Shaping a nanobody against a bacterial virulence factor domain-containing protein

The surface this nanobody covers on its target, a bacterial virulence factor domain-containing protein, runs from an acidic helix, across a loop and a short helix, onto strands bearing methionines, tryptophans and basic residues. The structures and binding effects described here are a model's informed guesses, and none has been measured.

Target: MSEYQIMRWREIPSMVIARKGETTIKVMLESRFQEAIDEAAMRLGAIDADAYTSGWNRDPWVEADDSPDVLASRITQELEEDLSVEKLEALLNNIGEK

Starting nanobody: QVQLVESGGGLVQAGGSLRLSCAASGSVSFIFYYGWYRQAPGKQRELVAAILIAGKPVYADSVKGRFTISRDNAKNTVYLQMNSLKPGDTAVYYCNLFGVDDDGIEDYWGQGTQVTVSS

In silico complex, binder last:
């Protein structure tokens, strides 16, 4: 079985990691996701090392049948489709309200 | 194991310039954060400048307009160009790196390089 996890800054995804045995594939989402992370960190004032690193987290590993290559690509595509430009902007607008 | 190697510090007269470099060696991939920090004697370490994951630079108010942070992702290297230096910039300067290595998400610090600005 392969498995994957999503790396995020707060709620914003940035990278999918997929693995099977000794094989690991890491795929960055489109640049707009990293741009959103920078914007979120600036809005929250979370720009020093302690605050910034505290925002990074990894979702639990999820098992899947695909090879790591296929799995990383599929999950990345799903995240990019689910988080349209408009949805990502809405997420940014709400990040300071917690 | 990742190691950070700082260089470019030294003694300079007020008004002068220095360029600091910090190169990461070892197996690090996908660096999410480069930072420069400084600590003067008797004071707490403070942020000087950072580059966030998409390349957005941020600066402490005390150095805005005088210092420029930049990176070279191909070399896993961050730079700090320090212009119009003042005696108050005297400190040990540390680089900081946050990224993904073989063990997951990791935070790395350099040993520091001395910058001394004479009046």
């Amino acid at each position: 079985m392969s498995e994957y996890q999503i790396m995020r800054w707060r709620e914003i995804p940035s990278m999918v990691i997929a693995r099977k045995g000794e094989t690991t594939i890491k795929v960055m989402l489109e640049s707009r996701f990293q741009e959103a992370i920078d914007e979120a960190a600036m809005r929250l004032g979370a720009i020093d090392a302690d605050a910034y690193t505290s925002g990074w987290n990894r979702d639990p590993w999820v098992e899947a049948d695909d090879s790591p290559d296929v799995l990383a690509s599929r999950i990345t595509q799903e995240l990019e489709e689910d988080l349209s430009v408009e949805k990502l902007e809405a997420l940014l607008n709400n990040i300071g309200e917690k | 194991q990742v190691q950070l190697v700082e260089s470019g510090g030294g003694l300079v007269q007020a008004g002068g310039s220095l360029r600091l470099s910090c190169a990461a060696s070892g197996s690090v991939s996908f660096i999410f954060y480069y930072g420069w920090y400084r600590q003067a004697p008797g004071k707490q370490r403070e942020l000087v400048a950072a580059i966030l994951i998409a390349g957005k630079p941020v600066y402490a108010d005390s150095v805005k307009g005088r210092f420029t942070i930049s990176r070279d992702n191909a070399k896993n290297t961050v730079y700090l160009q320090m212009n119009s230096l003042k005696p108050g910039d005297t400190a040990v300067y540390y680089c900081n790196l946050f990224g993904v290595d073989d063990d997951g998400i990791e935070d790395y610090w350099g040993q520091g390089t001395q910058v001394t600005v004479s009046s």

Numbering is sequential along each chain, not by antibody convention. Substitutions are always in the nanobody, and each round starts from the template, the best design so far.

Round 1 puts tryptophan in place of Tyr33, histidine in place of Ala54 and tyrosine in place of Phe98. Tyr33 hydrogen-bonds to the target's backbone at Ile47 and Ala49, Ala54 lies on the acidic helix, and Phe98 meets target Thr53 and Trp56. For predicted binding, the combination is inconsequential. Trp33 loses both bonds but still touches target Ala49, His54 reaches target Ser31, and Tyr98 leaves target Trp56.

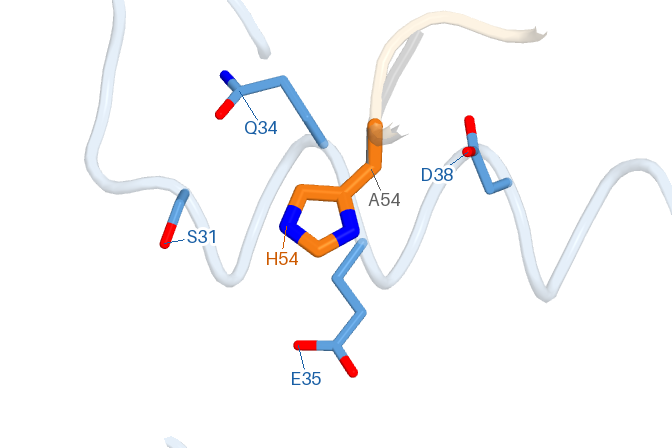
Histidine (orange) in place of Ala54 (gray), with target Ser31, Gln34, Glu35 and Asp38 (blue). Throughout, dashed lines are the polar contacts of just the one model drawn; the discussion ignores those that don't recur across predictions.

Round 2 pairs histidine in place of Ala54 with leucine in place of Asn96, which grazes target Ala49. The variant is expected to equal the template. Leu96 settles against that alanine while the nanobody's Trp109 leaves it, perhaps an even trade.

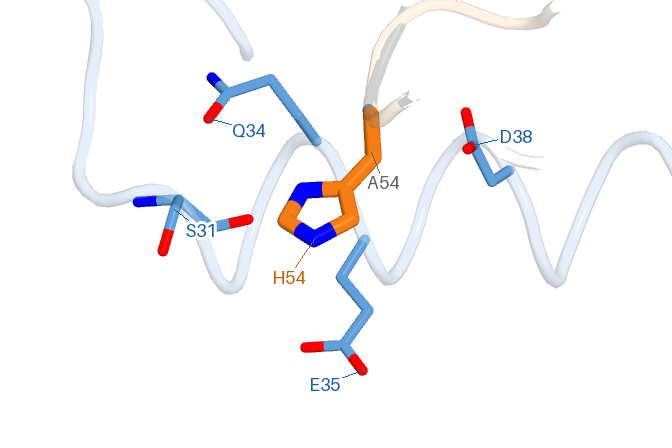
Histidine in place of Ala54, beside target Ser31 and Asp38.

Round 3 combines histidine in place of Ala54 with glutamine in place of Val100 and tyrosine in place of Ile105, two residues resting on target Met7. Predicted binding stays put. Gln100 shifts to target Lys26 and Tyr105 adds target Trp56 and Arg58, so extra contacts need not pay.

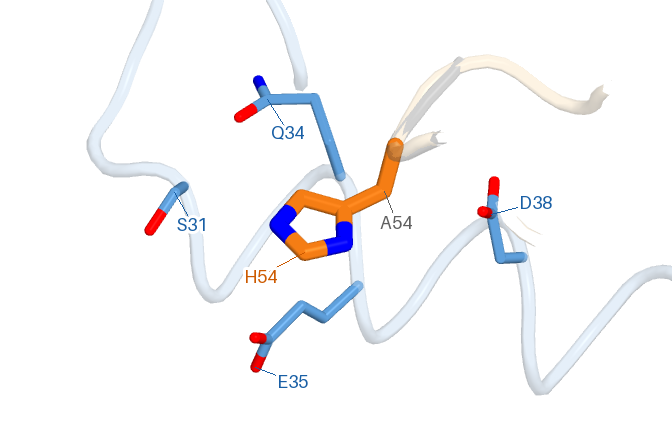
Histidine in place of Ala54, near target Gln34 and Glu35.

Round 4 tries phenylalanine in place of Tyr33, methionine in place of Ile53 and tyrosine in place of Asn96. Ile53 nestles among target Gln34, Ile37 and Trp56, its backbone bonded to target Asp38 and Tyr52. The computed verdict is a loss. Phe33, lacking a hydroxyl, gives up its hydrogen bonds and target Ala49, while Met53 loses the bond to target Tyr52. Either could contribute.

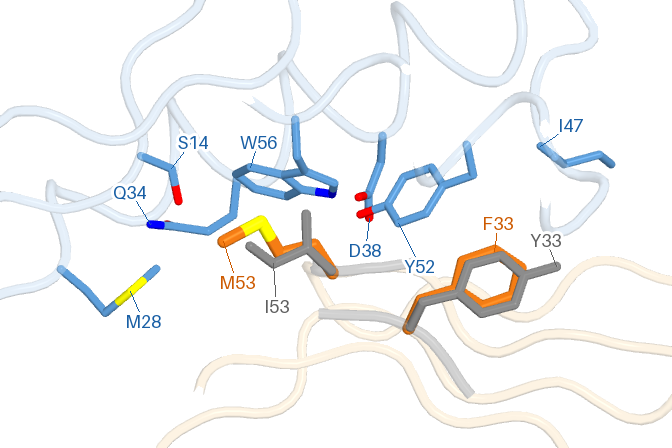
Methionine in place of Ile53 and phenylalanine in place of Tyr33, with target Asp38, Ile47 and Tyr52.

Round 5 has tryptophan in place of Phe30, which covers target Met15, Lys26 and Met28, and tyrosine in place of Leu52, which touches target Asp38, Met42 and Tyr52. Against the template, the modelled outcome is negative. Trp30 leaves target Lys26 and the new tyrosine leaves target Tyr52, suggesting that the larger side chains fit less well.

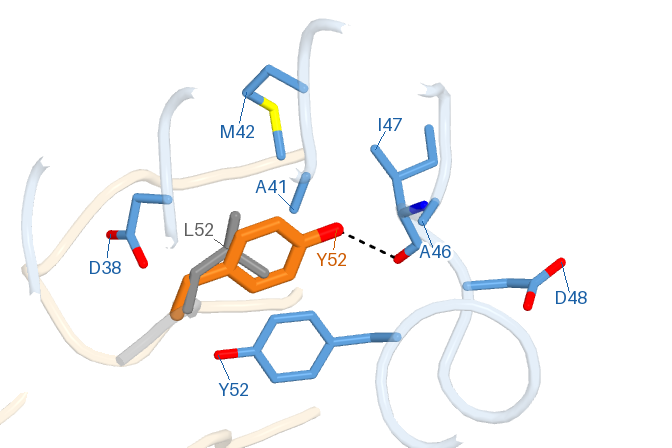
Tyrosine in place of Leu52, among target Asp38, Met42 and Tyr52.

Round 6 puts arginine in place of both Ile53 and Lys56, and methionine in place of Phe98. Lys56 forms a salt bridge with target Glu39. For binding, the set is predicted to be harmful. Arg56 preserves lysine's contacts, but Arg53 abandons target Ile37 and Trp56, plausibly because charge suits that greasy patch poorly. Met98 also loses that tryptophan.

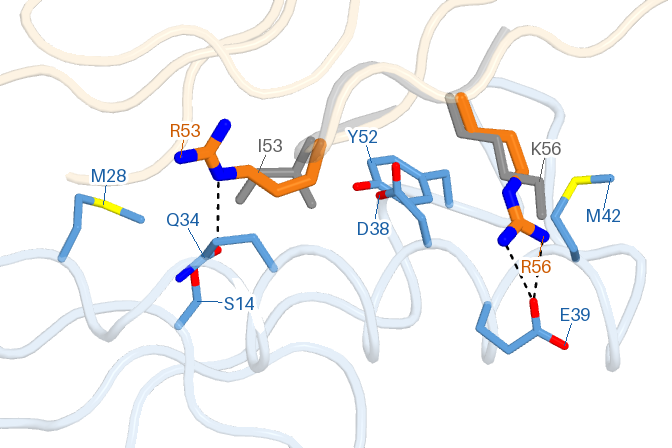
Arginine in place of Ile53 and Lys56, with target Gln34, Asp38 and Glu39.

Round 7 takes leucine in place of Asn96, by target Ala49, and tyrosine in place of Val100, on target Met7. The variant is expected to match the template. Tyr100 spreads onto target Ile17, Lys26 and Arg58, but the nanobody's Phe98 slips off target Trp56, possibly cancelling any benefit.

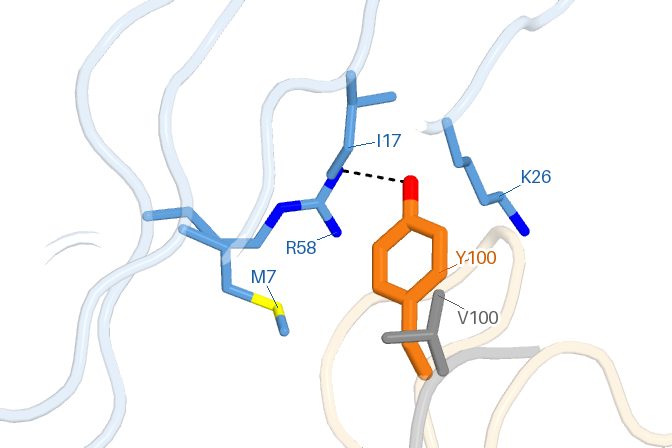
Tyrosine in place of Val100, with target Met7, Ile17, Lys26 and Arg58.

Round 8 sets tryptophan in place of Phe32, which contacts target Met7, Met15 and Trp56, and tyrosine in place of both Leu52 and Lys56 on the acidic helix. Predicted binding falls steeply. The salt bridge to target Glu39 disappears, and the nanobody's Ile53 loses target Ile37, Trp56 and its bond to Asp38, as though added bulk dislodges CDR2.

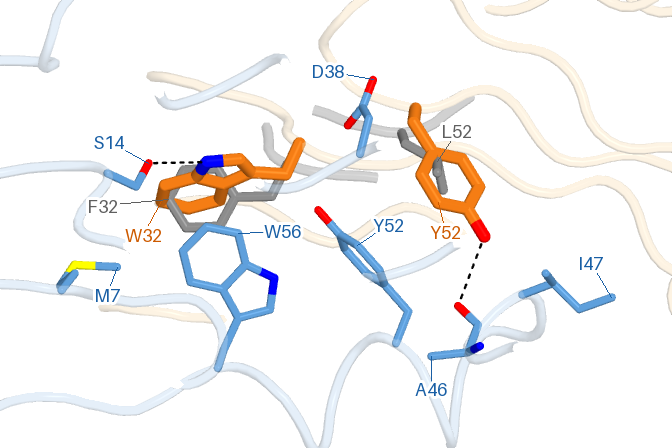
Tryptophan in place of Phe32 and tyrosine in place of Leu52, with target Met7, Asp38 and Trp56.

Round 9 brings valine in place of Ile53 and arginine in place of Lys56, both against the acidic helix, and leucine in place of Val100, on target Met7. The computed verdict is a gain, and this becomes the template. Val53 and Arg56 reproduce their predecessors' contacts, while Leu100 adds target Met15 and Lys26. Fuller hydrophobic coverage of the strands may be the reason, though no substitution is isolated.

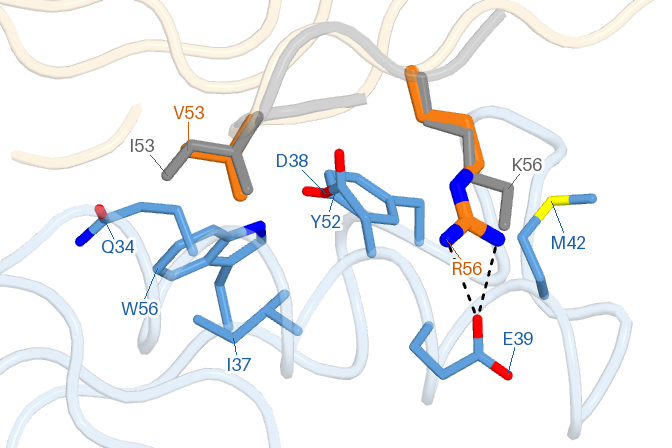
Valine in place of Ile53 and arginine in place of Lys56, with target Ile37, Asp38 and Glu39.

Round 10 uses glycine in place of Ala54, isoleucine in place of Asp103 and proline in place of Ile105. Ala54 leans on the acidic helix, Asp103 has no lasting partner, and Ile105 touches target Met7. The modelled outcome is positive, and all three join the template. Gly54 keeps just the backbone bond to target Asp38, Ile103's backbone bonds to target Arg58, and Pro105 rests against that arginine. Proline may steady CDR3 there.

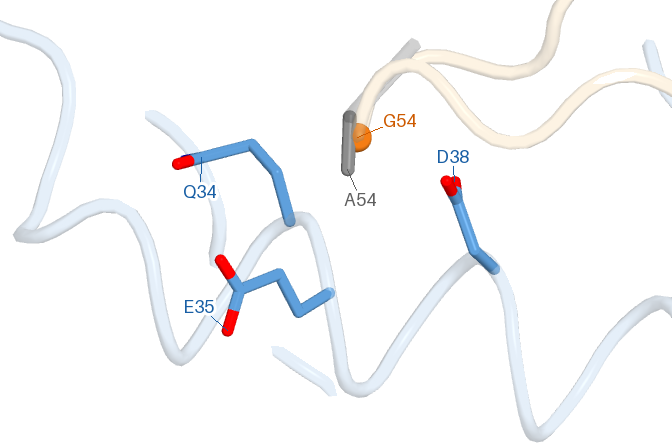
Glycine in place of Ala54, beside target Gln34, Glu35 and Asp38.

Round 11 puts leucine in place of Phe32, glutamate in place of Tyr33 and valine in place of Leu100. Phe32 and Leu100 share target Met15, while Tyr33 holds the target loop. For predicted binding, this is very harmful. Both smaller hydrophobic residues lose the methionine, and Glu33 loses target Ile47 and Ala49. Its charge may also be unwelcome near target Asp48.

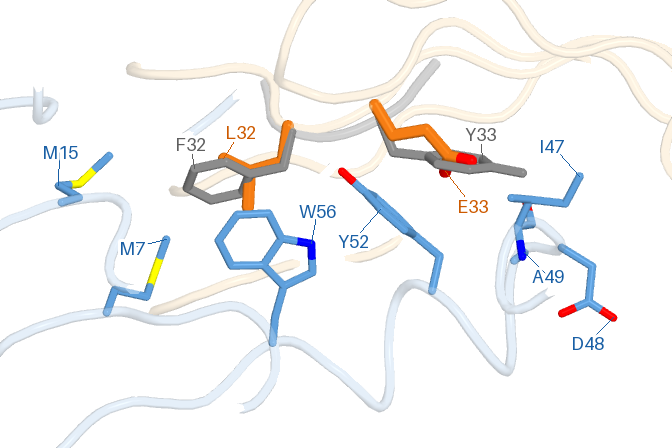
Leucine in place of Phe32 and glutamate in place of Tyr33, with target Met15, Asp48 and Tyr52.

Round 12 tries tyrosine in place of both Gly54 and Ile103, whose backbones bond to target Asp38 and Arg58 respectively. The variant is expected to fall short of the template. Tyr54 gains helix contacts, but Tyr103 disengages, which may be the costlier change.

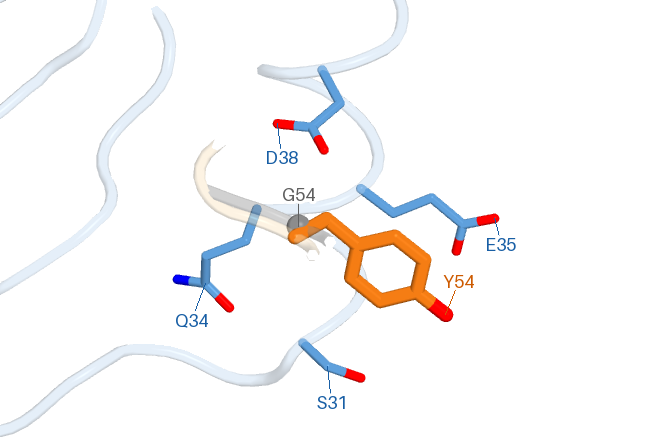
Tyrosine in place of Gly54, with target Ser31, Gln34, Glu35 and Asp38.

Round 13 has serine in place of Asp101 and proline in place of Asp107, which only brush target Lys26 and Thr53 respectively. Predicted binding holds level. Neither newcomer finds a stable partner, consistent with peripheral positions.

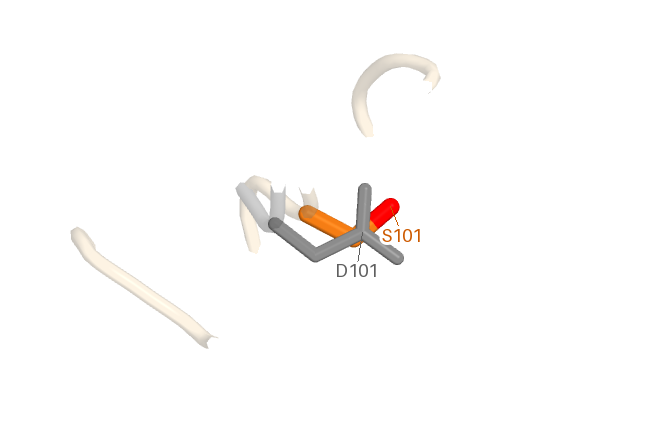
Serine in place of Asp101, with no target residue near enough to draw.

Round 14 takes tryptophan in place of Ser29, valine in place of Tyr33 and leucine in place of Val53. Ser29 hydrogen-bonds to target Lys26, Tyr33 to target Ile47, and Val53's backbone to target Asp38 and Tyr52. The computed verdict is a heavy loss. Of these bonds only the one to Asp38 survives, and Val33 misses target Ala49. Leucine, like methionine earlier, lacks the beta branch that may help seat position 53.

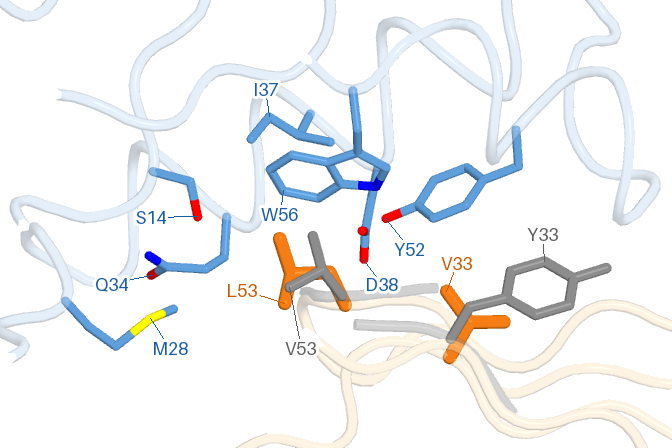
Leucine in place of Val53 and valine in place of Tyr33, with target Ile37, Tyr52 and Trp56.

Round 15 sets phenylalanine in place of Leu52, on the acidic helix, with leucine in place of Ile103 and alanine in place of Pro105, both at target Arg58. The modelled outcome is strongly negative. Both CDR3 positions release the arginine, and the nanobody's Val53 loses target Ile37 and its bond to target Tyr52. Again, a ring at nanobody position 52 may crowd CDR2.

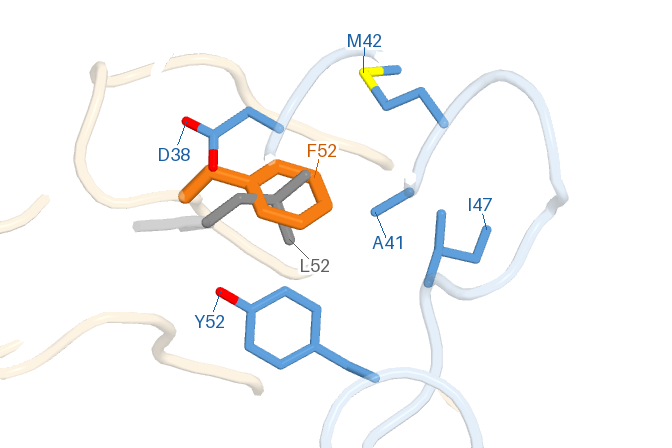
Phenylalanine in place of Leu52, among target Asp38, Ala41, Met42 and Tyr52.

Round 16 puts histidine in place of Tyr33, at the target loop, and arginine in place of both Gly54 and Gly55, whose backbones bond to target Asp38. The predicted effect on binding is severely harmful. Although the arginines form salt bridges with target Glu35 and Glu39, His33 loses target Ala49, and the nanobody's Phe30 and Phe32 lose target Met15 and Met7 respectively. Charge pairing apparently cannot make up for a disturbed CDR1.

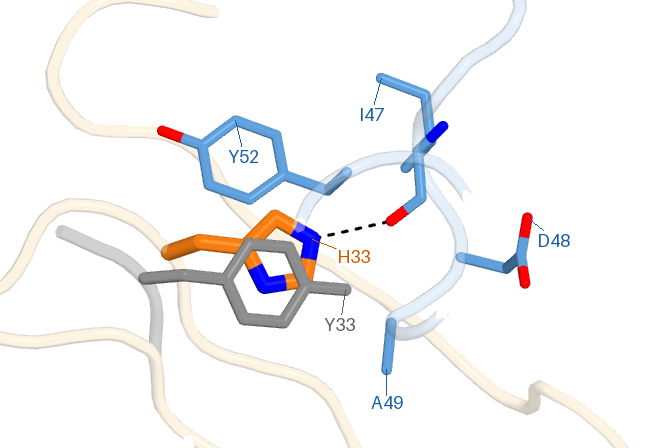
Histidine in place of Tyr33, with target Ile47, Ala49 and Tyr52.

Round 17 uses phenylalanine in place of Tyr33, bonded to target Ile47, and asparagine in place of Leu100, over target Met7, Met15 and Lys26. The variant is expected to trail the template. Phe33 retains only target Tyr52, and Asn100 exchanges its packing for a hydrogen bond to the lysine, probably a poor bargain.

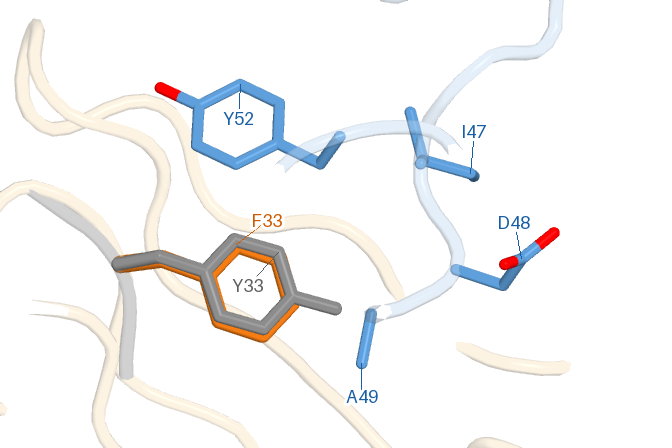
Phenylalanine in place of Tyr33, near target Ile47, Ala49 and Tyr52.

Round 18 tries arginine in place of Tyr33, which lies on target Ile47, Ala49 and Tyr52, and aspartate in place of Gly104, which skims target Arg58. Predicted binding goes up, and both enter the template. Arg33 keeps the bond to Ile47's backbone and the packing on Ala49 and Tyr52, while Asp104 forms a salt bridge with Arg58. The nanobody's Tyr37 also gains a bond to target Asp48. Complementary charge may help at both sites, but their shares cannot be separated.

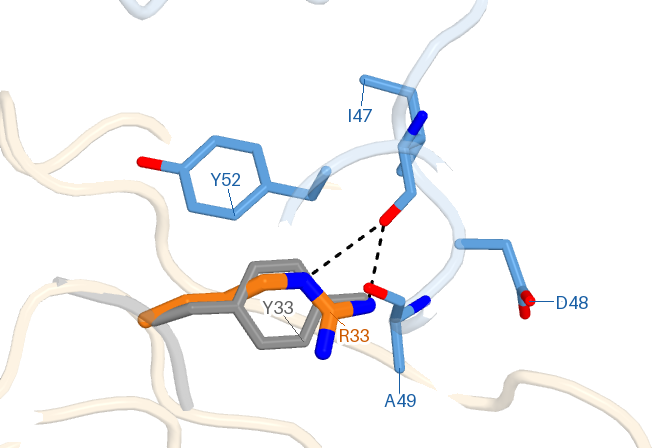
Arginine in place of Tyr33, with target Ile47, Asp48, Ala49 and Tyr52.

This last template is the best overall, carrying Arg33, Val53, Gly54, Arg56, Leu100, Ile103, Asp104 and Pro105. It is predicted to bind far better than the starting nanobody, with a confidently modelled interface.

Final nanobody: QVQLVESGGGLVQAGGSLRLSCAASGSVSFIFRYGWYRQAPGKQRELVAAILVGGRPVYADSVKGRFTISRDNAKNTVYLQMNSLKPGDTAVYYCNLFGLDDIDPEDYWGQGTQVTVSS

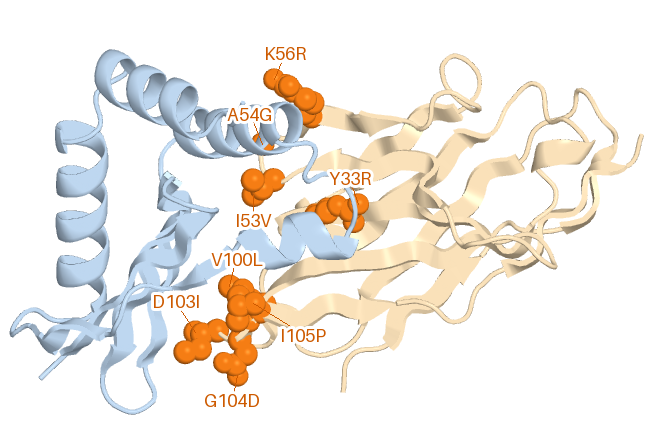
The final complex, target pale blue and nanobody pale orange, with substituted side chains as orange spheres.

Since the substitutions came in groups, the preferences at each position are inferences. On the target's acidic helix, the predictions favor a compact CDR2: leucine at 52, a beta-branched hydrophobic residue at 53, glycines at 54 and 55 offering backbone to target Asp38, and a positive residue at 56 for target Glu39. Over the target's methionines they favor Phe30, Phe32 and Leu100, with Phe98 against target Trp56. Nanobody position 33 does best with a long hydrogen-bond donor that reaches target Ile47 while lying on target Ala49, a residue it no longer touches in any losing variant that changes it. Around target Arg58, the favored arrangement is Ile103, an acidic residue at 104 and Pro105. The predictions argue against aromatic rings at nanobody position 52, longer or charged side chains at 53, short or acidic ones at 33, and new polar contacts bought at the expense of packing on the methionines.